# Designing a Binder for a Bacterial Monooxygenase, Change by Change

Our target is an antibiotic biosynthesis monooxygenase from Glycomycetaceae, possibly one domain of a longer protein. The binder is a minibinder of 88 residues. Everything here, structures and outcomes alike, is computed by a prediction model and untested at the bench.

Target sequence: MLVVYRFAVSEGEADTFSRDAEGALGALASCDGYLRGGLGRAVDDFSDGDDTAWMLWTEWNGVGSYRRALSNFQVKMATPLLSRALPEASGFEVLAECEPGAEPVRTDSDRTADPDEARREAAR

Starting binder sequence: DEEFAKKLLKIIKSSPDPDEAYYKIFKIFIKLFREASELVRKIRESGGEEKEKYEKLFREVDKKNDLANKVLEELEKEQERERRRRRR

Predicted complex (target, then binder):
């Protein structure tokens, strides 16, 4: 599961936002089922405003692990910055993945029947 | 609380399967989480009577969020049972 939060951050807020985001990542990274995450700042922002687009992303082994992480009290205390996220979809099921130099591998949706392992091996 | 629980039950009953119910309730859970996050921020920025107001609101939102979490956990178990049946 991939989680993406986007923010509009002013230059004057950048240092505080970075520290808050790093704290949030640390708390989330301590949770079961966390795979990886990071903080990014836009290099190609198309807006004319004074704010720059920033992104906090995390990846989880399933939606349940992400949900349980957000239910953890220590996470709630460490992630108030998430209230500032733009009102956009944040949670995405991962439908395909591709390793460097490899063919893409389709990942089954939680909403569909799981394909057998033979079909997945054949796709490699 | 009782009204919120009835809302969640209505979603479960009106949904064709546990997956649809799950993601409808998951959206509510995320909304409540974001509300709780905002209240944590307000608590930290306030004092006195205003802080007590936000703390009370946080507890109310957190109770709903916790109930939604428990319902989602049960729906996840149902999803897993459905997946095991399909593998046969």
């Amino acid at each position: 599961m991939l989680v993406v939060y986007r923010f509009a951050v002013s230059e004057g807020e950048a240092d505080t936002f970075s520290r808050d985001a790093e704290g949030a990542l640390g708390a989330l990274a301590s949770c079961d089922g966390y795979l990886r995450g990071g903080l990014g700042r836009a290099v190609d922002d198309f807006s004319d405003g004074d704010d720059t687009a920033w992104m906090l992303w995390t990846e989880w082994n399933g939606v349940g692990s992400y949900r349980r992480a957000l239910s953890n009290f220590q996470v709630k205390m460490a992630t108030p910055l998430l209230s500032r996220a733009l009102p956009e979809a944040s949670g995405f099921e991962v439908l395909a993945e591709c390793e460097p130099g490899a063919e893409p591998v389709r990942t089954d949706s939680d909403r569909t029947a799981d394909p057998d392992e033979a079909r997945r091996e054949a796709a490699r | 609380d009782e009204e919120f629980a009835k809302k969640l039950l209505k979603i479960i009953k009106s949904s064709p399967d546990p997956d649809e119910a799950y993601y409808k309730i998951f959206k509510i859970f995320i909304k409540l989480f974001r509300e709780a996050s905002e209240l944590v921020r307000k608590i930290r920025e306030s004092g006195g009577e205003e802080k007590e107001k936000y703390e009370k609101l946080f507890r109310e939102v957190d109770k709903k969020n916790d109930l939604a979490n428990k319902v989602l956990e049960e729906l996840e178990k149902e999803q897993e049972r459905e997946r095991r049946r399909r593998r046969r």

The site is mostly helical. On the target, Val63, Tyr66, Leu70, Met77, Pro80 and Leu82 offer nonpolar surface, while Arg67, Arg68 and Lys76 bring positive charge. Loops add Ala85 and Leu86 on one side and Asp110 to Asp114 on another. The binder meets this with two helices. Helix 2 carries the aromatics Tyr22, Tyr23, Phe26, Phe29 and Phe33; helix 3 carries mostly polar and charged residues.

In each round, changes are made to the best design so far. Try guessing the outcome before you hear it.

## Round 1: D62L, E73A, R83E

All three changes are on helix 3, and all three old residues form salt bridges: Asp62 with the target's Lys76, Glu73 with its Arg67 and Arg68, Arg83 with its Asp110. The new design is predicted to bind more weakly, so the start remains the best design so far. Leu62 still packs on Lys76, but Ala73 hardly reaches Arg67 and Glu83 holds nothing. A likely factor is charge: Glu83 would repel Asp110. The three losses can't be separated.

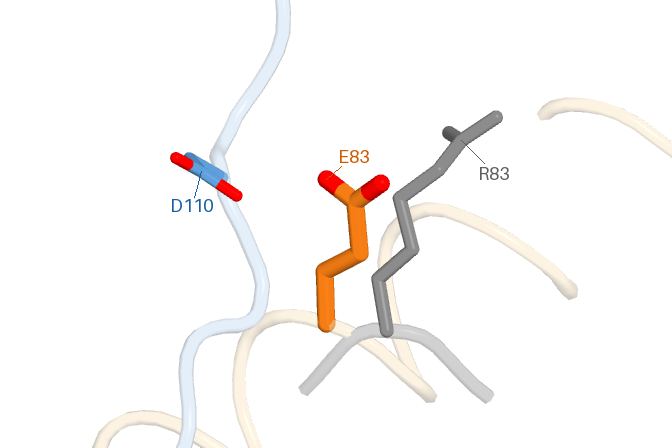
Close-up of R83E with the target's Asp110; the old side chain is gray, the new one orange and the target residue blue. Only one of the repeated predictions is pictured each time, with dashes for its possible hydrogen bonds; the discussion ignores those that don't recur across predictions.

## Round 2: D19K, R41W, N69W

In the binder, Asp19 packs on the target's Arg111, Arg41 makes only slight contact with Pro80 and Ser83, and Asn69 hydrogen-bonds to Arg67 and Ser71. With all three changed, the design is much less likely to bind, by the model, and the start stays in place. Trp41 packs on Pro80, and Trp69 covers Arg67, Arg68 and Ser71 but loses the side chain's hydrogen bonds. Lys19 has no steady partner, perhaps because it and Arg111 are both positive.

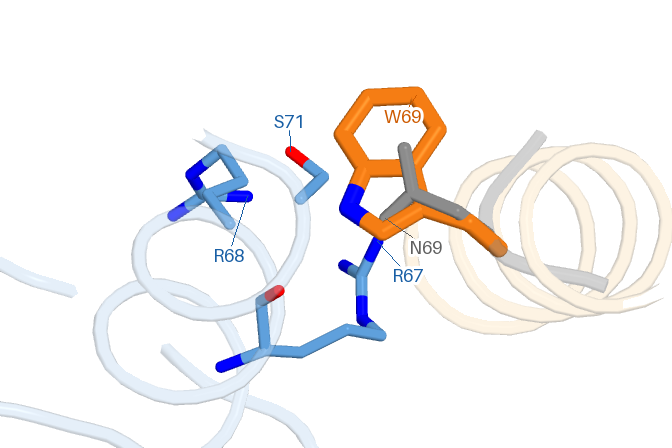
Close-up of N69W with the target's Arg67, Arg68 and Ser71.

## Round 3: D19E, E76A

Asp19 comes up again, this time keeping its negative charge. Glu76, on helix 3, forms salt bridges with the target's Arg67 and Arg68 and hydrogen-bonds to the backbone of Gly64. Predicted binding is about unchanged, and the start is kept. Glu19 now forms a salt bridge with Arg111, while Ala76 gives up the arginines and packs on the target's Asp116. The new salt bridge may offset the lost ones.

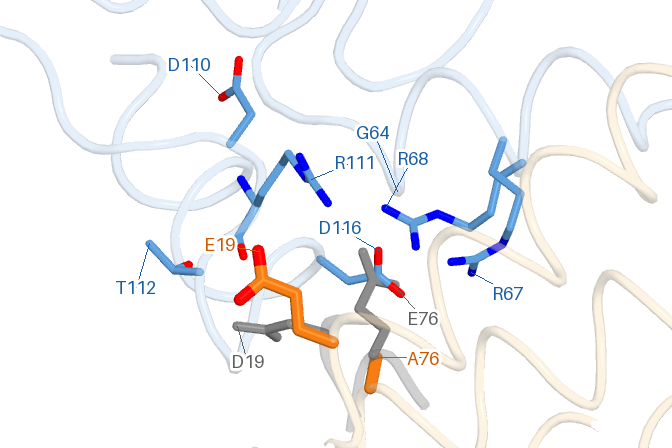
Close-up of D19E and E76A with target residues including Arg67, Arg68, Arg111 and Asp116.

## Round 4: D62N, N69D, E78A

Asp62 has its salt bridge with the target's Lys76, Asn69 its hydrogen bonds to Arg67 and Ser71, and Glu78 no steady contact. The model sees roughly no difference in binding, and the start carries on. Asn62 hydrogen-bonds to Lys76; Asp69 forms a salt bridge with Arg67 and keeps a hydrogen bond to Ser71. Both replacements are small and polar, which probably explains why the contacts largely survive.

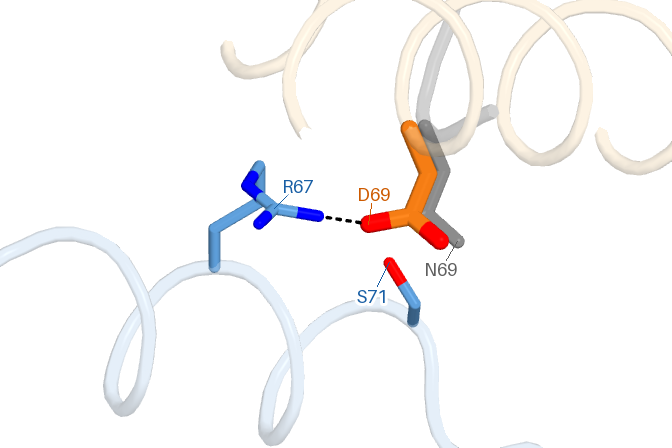
Close-up of N69D with the target's Arg67 and Ser71.

## Round 5: Y22V, F26S

Now the aromatic face of helix 2. Tyr22 packs on the target's Val63 and hydrogen-bonds to Arg67; Phe26 packs on Met1, Val63 and Tyr66. The changed design is predicted to bind far more weakly, and the start holds. Neither Val22 nor Ser26 keeps a steady contact, and the whole binder settles differently on the target. The likely reason is size: the smaller side chains leave the nonpolar patch around Val63 uncovered.

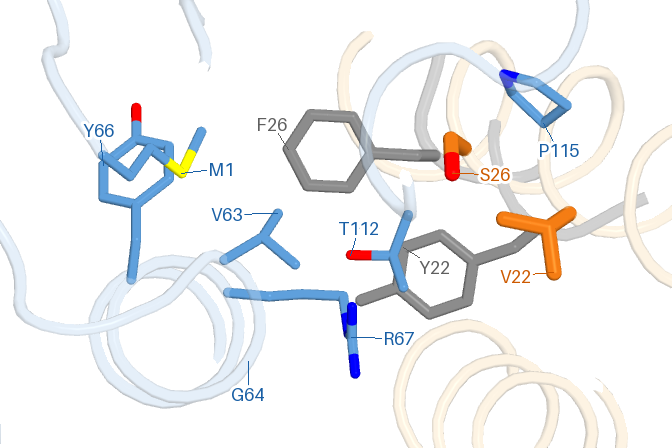
Close-up of Y22V and F26S with target residues including Met1, Val63, Tyr66 and Arg67.

## Round 6: Y23G, R34H, E73Q

Tyr23 packs on the target's Arg111. Arg34 hydrogen-bonds to the backbone of Ala85 and Leu86, and Glu73 has its salt bridges with Arg67 and Arg68. Predicted binding is greatly reduced, so the start stays. Gly23 touches nothing steadily, Gln73 only grazes Arg67, and His34 leaves the loop to pack on the target's Tyr5. Histidine is shorter than arginine, which may be why the loop is lost, though the round doesn't isolate that change.

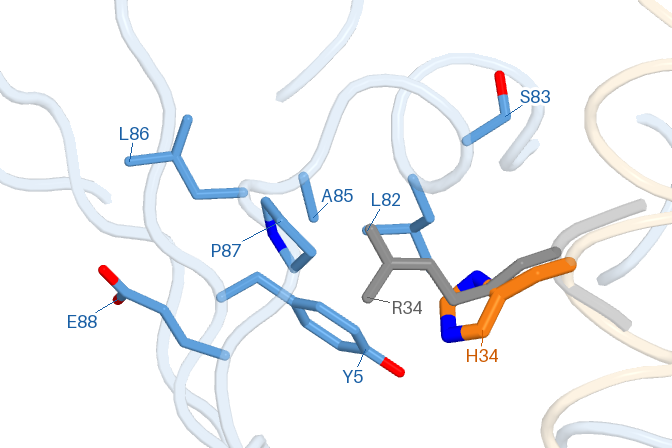
Close-up of R34H with target residues including Tyr5, Ala85 and Leu86.

## Round 7: R44W, L72Q, E73F

Arg44 hydrogen-bonds to the backbone of the target's Met77, Leu72 packs on Arg67, and Glu73 pairs with both arginines. By the model, this version is less likely to bind, and the start survives again. Gln72 still packs on Arg67, but Trp44 and Phe73 make only slight contact with their old partners. Phenylalanine has no charge to offer the arginines, a plausible part of the loss; tryptophan at 44 could equally be to blame.

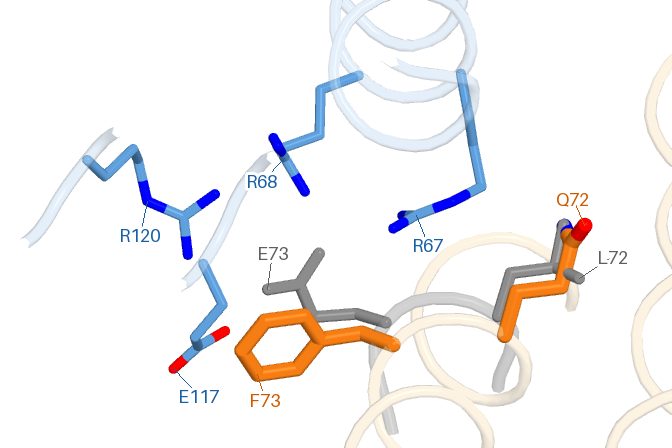
Close-up of L72Q and E73F with target residues including Arg67 and Arg68.

## Round 8: S37A, E38L, N65H

Ser37 packs on the target's Pro80 and Ser83, Glu38 hydrogen-bonds to Ser83, and Asn65 hardly meets Lys76. Predicted binding is improved, and this becomes the best design so far, with all three changes carried forward. Ala37 and Leu38 keep the packing. Arg41 now packs on Pro80 and hydrogen-bonds to Ser83, while Glu76 loses some contacts. Less polar side chains may suit the surface near Pro80, but the three changes share the credit.

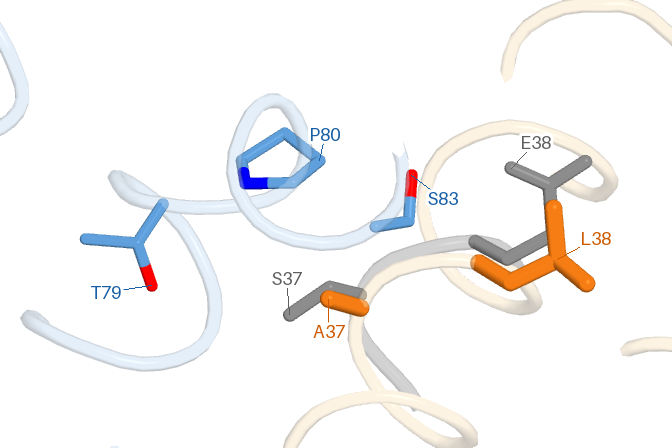
Close-up of S37A and E38L with the target's Thr79, Pro80 and Ser83.

## Round 9: Y23E, A37Y, E76A

From the new best, Tyr23 packs on the target's Arg111, Ala37 on Pro80 and Ser83, and Glu76 forms a salt bridge with Arg67. This design is predicted to bind far more weakly, and the round 8 design stays. Glu23 finds no steady partner and Ala76 scarcely touches Arg67. Tyr37 gains a hydrogen bond to the backbone of Leu82 but leaves Pro80, and Arg41 loses Pro80 too. Tyrosine may simply be too large here.

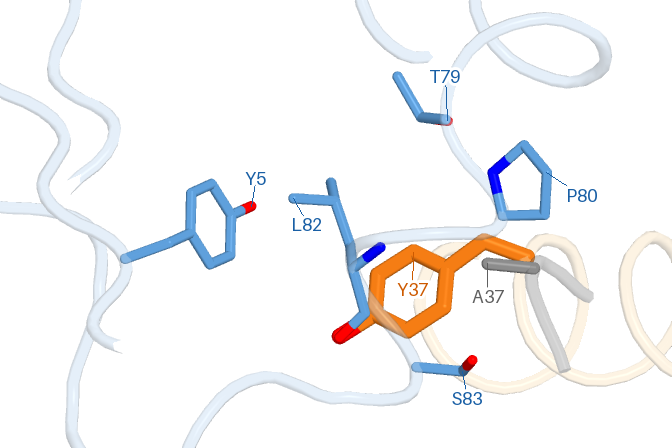
Close-up of A37Y with target residues including Pro80, Leu82 and Ser83.

## Round 10: V40F, E73K

Val40 packs on the target's Pro80, and Glu73 packs on Arg67. With both changed, binding is predicted to be weaker, and the round 8 design is kept. Phe40 moves its packing to Met77, Lys73 barely meets Arg67, and Arg41 loses its hydrogen bond to Ser83. Lysine and arginine are both positive, so repulsion at 73 is a fair guess, with Phe40 a possible second cause.

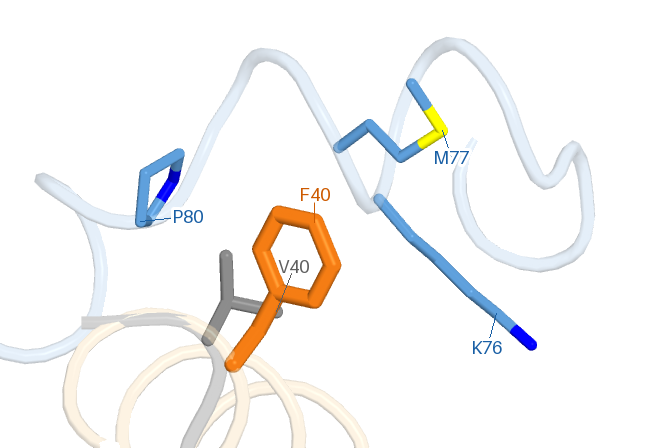
Close-up of V40F with the target's Lys76, Met77 and Pro80.

## Round 11: I30Q, H65F, Q79N

Ile30 and His65 make only light contacts, Ile30 with the target's Tyr66, Leu70 and Ser90, His65 with Leu70, Ser71 and Lys76. Gln79 packs on Thr112. The changed design is less likely to bind, by the model, and round 8 still leads. Yet Gln30 gains a hydrogen bond to Ser90, and Phe65 packs firmly on all three of its neighbors. Against that, Asn79 nearly loses Thr112, and Asn69 loses hydrogen bonds to Arg67 and Ser71. The contacts explain this result only in part.

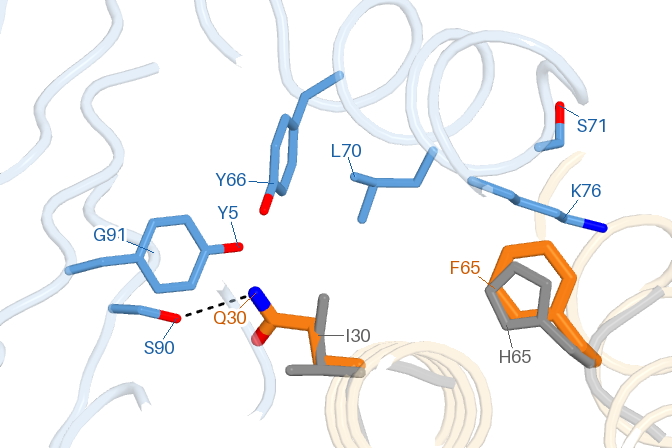
Close-up of I30Q and H65F with target residues including Leu70, Ser71, Lys76 and Ser90.

## Round 12: F29L, L38I, L72V

Here every change swaps one nonpolar residue for another. Phe29 packs on the target's Arg67 and Leu70, Leu38 on Ser83, and Leu72 on Arg67. Predicted binding drops sharply, and the round 8 design remains. Ile38 and Val72 keep their contacts; Leu29 keeps Arg67 but loses Leu70. Leucine is smaller than phenylalanine and has no ring, which may matter, but the other two changes can't be cleared.

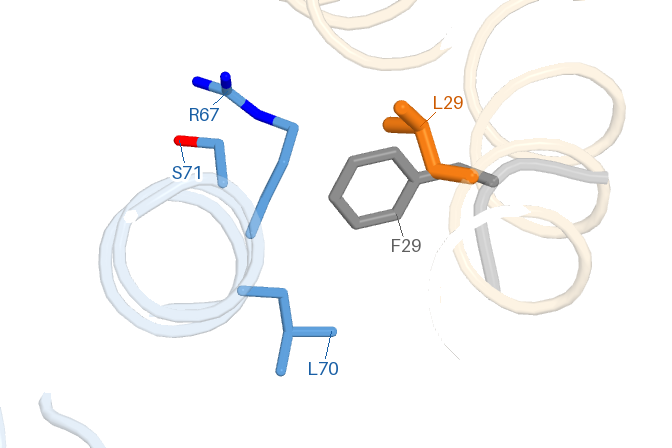
Close-up of F29L with the target's Arg67, Leu70 and Ser71.

## Round 13: Y23Q, R41Q, N69Q

Tyr23 packs on the target's Arg111; Arg41 packs on Pro80 and Arg84 and hydrogen-bonds to Ser83; Asn69 hydrogen-bonds to Arg67 and Ser71. The model predicts binding about as tight as before, and round 8 stays the best. Gln23 loses its contact and Gln41 nearly does. Gln69, still polar, keeps a hydrogen bond to Arg67, and elsewhere Tyr22 gains one. Gains and losses seem to balance.

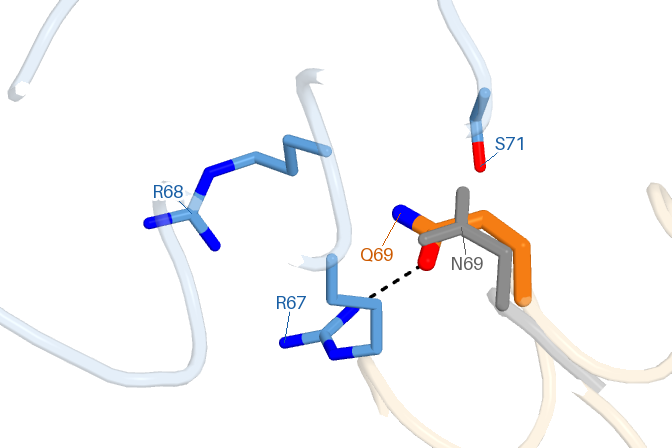
Close-up of N69Q with the target's Arg67, Arg68 and Ser71.

## Round 14: Y22E, F29D

Two aromatics become acids. Tyr22 packs on the target's Val63, and Phe29 on Arg67 and Leu70. The result is predicted to bind far more weakly, leaving round 8 in the lead. Glu22 and Asp29 each make only slight contact with Arg67, despite the opposite charge. Acidic side chains probably can't replace nonpolar cover over Val63 and Leu70.

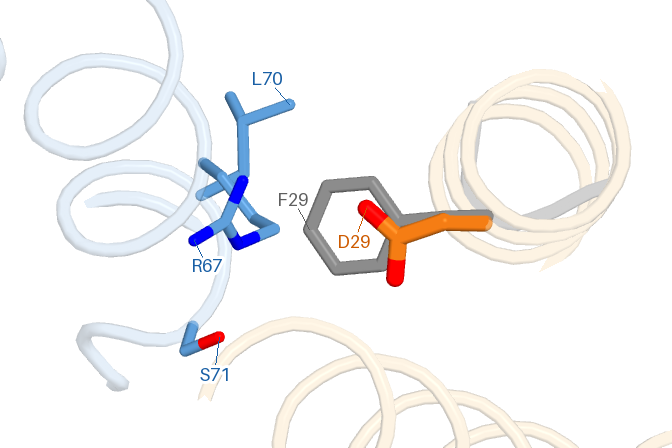
Close-up of F29D with the target's Arg67, Leu70 and Ser71.

## Round 15: V40M, E76W

Val40 packs on the target's Pro80, and Glu76 forms a salt bridge with Arg67. Predicted binding is reduced, and the round 8 design holds. Met40 packs on both Met77 and Pro80, while Trp76 barely touches Arg67 and Arg68. Phe58, on helix 3, loses Met77. Tryptophan's bulk may fit poorly at 76, but the mixed contacts don't settle which change matters.

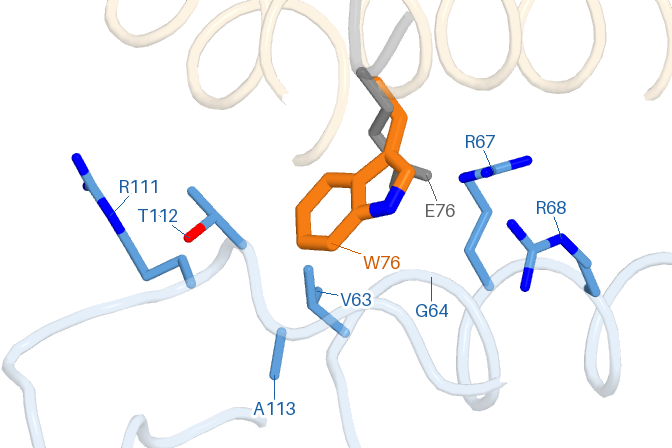
Close-up of E76W with target residues including Gly64, Arg67, Arg68 and Arg111.

## Round 16: D62N, D66N

Both aspartates form salt bridges with the same target residue, Lys76. Removing both charges leaves predicted binding about the same, and round 8 remains the best design so far. Asn62 and Asn66 each hydrogen-bond to Lys76, and His65 adds another. Polar side chains of similar size seem to serve this lysine nearly as well as charged ones.

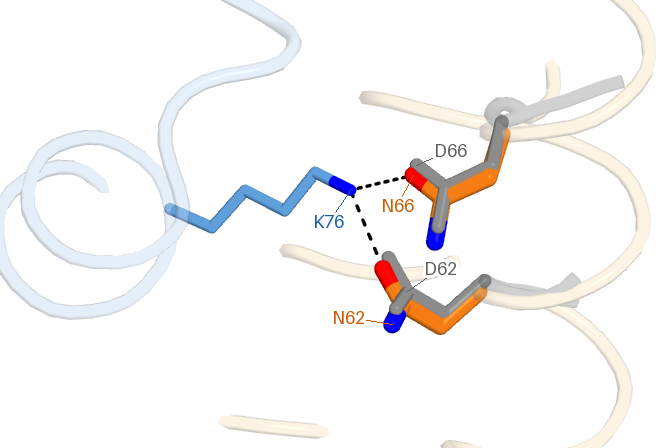
Close-up of D62N and D66N with the target's Lys76.

## Round 17: A37H, L38Y

Ala37 packs on the target's Pro80 and Ser83, and Leu38 on Ser83. The changed design is much less likely to bind, by the model, so round 8 stays. On paper His37 does well, with hydrogen bonds to Thr79 and the backbone of Lys76 and wider packing. But Tyr38 hardly touches Ser83, and Val40 and Arg41 both lose Pro80. The added bulk may push these neighbors away.

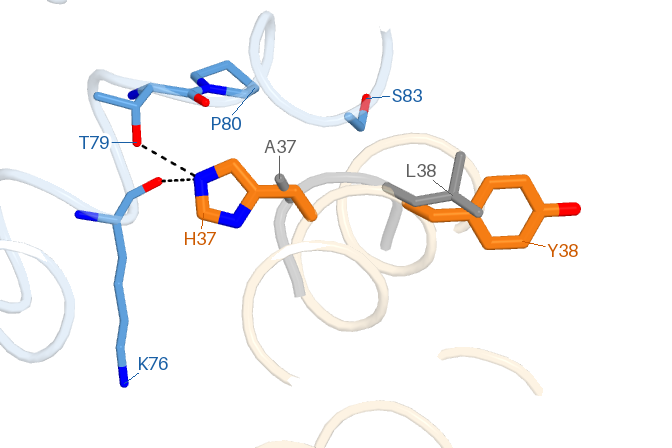
Close-up of A37H and L38Y with the target's Lys76, Thr79, Pro80 and Ser83.

## Round 18: A37Y, H65Q, E76D

Tyrosine returns at 37, where alanine packs on the target's Pro80 and Ser83. His65 makes light contacts, and Glu76 has its salt bridge with Arg67. Once more, binding is predicted to be far weaker, and round 8 keeps its place. Gln65 gains hydrogen bonds to Lys76 and the backbone of Leu70, and Asp76 pairs with Arg67 and Arg111. Yet Tyr22 loses Val63, Tyr23 loses Arg111 and Phe26 loses Tyr66. Tyr37's size may again be the problem.

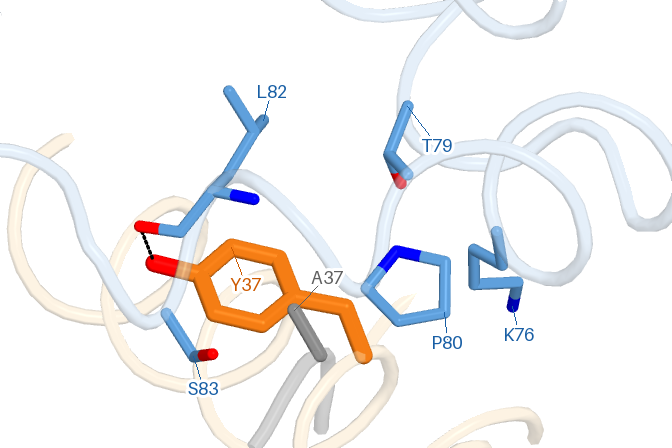
Close-up of A37Y with target residues including Pro80, Leu82 and Ser83.

## Round 19: A36L, L72Q

Ala36 has no steady contact, and Leu72 packs on the target's Arg67. This design is predicted to bind more tightly, and it becomes the best design so far, with both changes kept. Leu36 packs on Lys76, and Gln72 still packs on Arg67. Tyr22 regains its hydrogen bond to Arg67, Tyr23 packs on Val63, and Glu76 pairs with Arg68. Leucine's extra length probably lets it reach Lys76, though the two changes aren't separated.

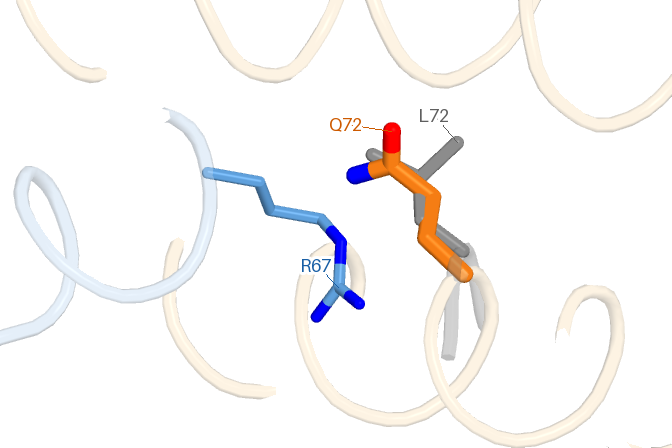
Close-up of L72Q with the target's Arg67.

## The best design, and what this target wants

The round 19 design is the overall best, and is predicted to bind far more tightly than the start. It carries A36L, S37A, E38L, N65H and L72Q.

Final binder sequence: DEEFAKKLLKIIKSSPDPDEAYYKIFKIFIKLFRELALLVRKIRESGGEEKEKYEKLFREVDKKHDLANKVQEELEKEQERERRRRRR

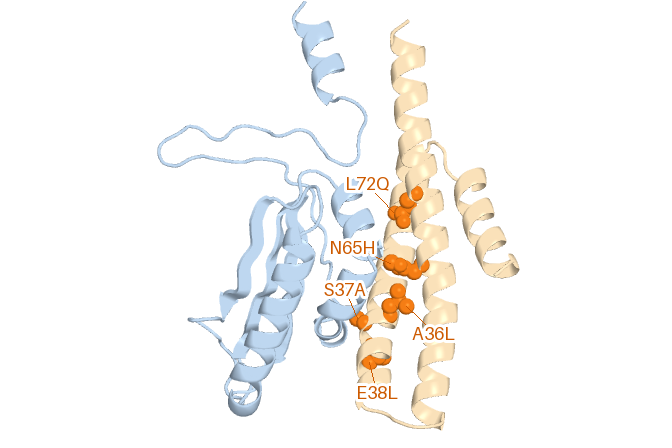
The whole final complex, with the target in pale blue, the binder in pale orange, and side chains that differ from the start as orange spheres.

The predictions favor a large aromatic face on helix 2. Tyr22, Phe26 and Phe29 cover the target's Val63, Tyr66 and Leu70, and every design that changes them is predicted to be far weaker, though never with one change alone. Phe33, never varied, packs nearby on Leu70, Lys76 and Leu82.

Close to Pro80 and Ser83, they favor a small residue at 37: alanine is in the best design, while tyrosine and histidine appear only in much weaker ones. Leucine suits 36 and 38. Val40 is best left alone on present evidence, since phenylalanine and methionine both come with losses.

Facing Arg67, Arg68 and Lys76, they favor polar or acidic side chains. Positions 62 and 69 accept several polar choices, but leucine at 62 and tryptophan at 69 sit in weaker designs. Glu73 looks worth keeping, since all four replacements accompany losses. Glu76 is less clear: alanine is tolerated once, alongside D19E.

At the edges, the predictions favor an acid at 19 near Arg111, and arginine at 34 for the loop at Ala85 and Leu86. What to avoid is bulk at 37, acids in the aromatic face, and a charge that matches its neighbor's. Most of these lessons come from combined changes, so each is a good candidate for testing alone.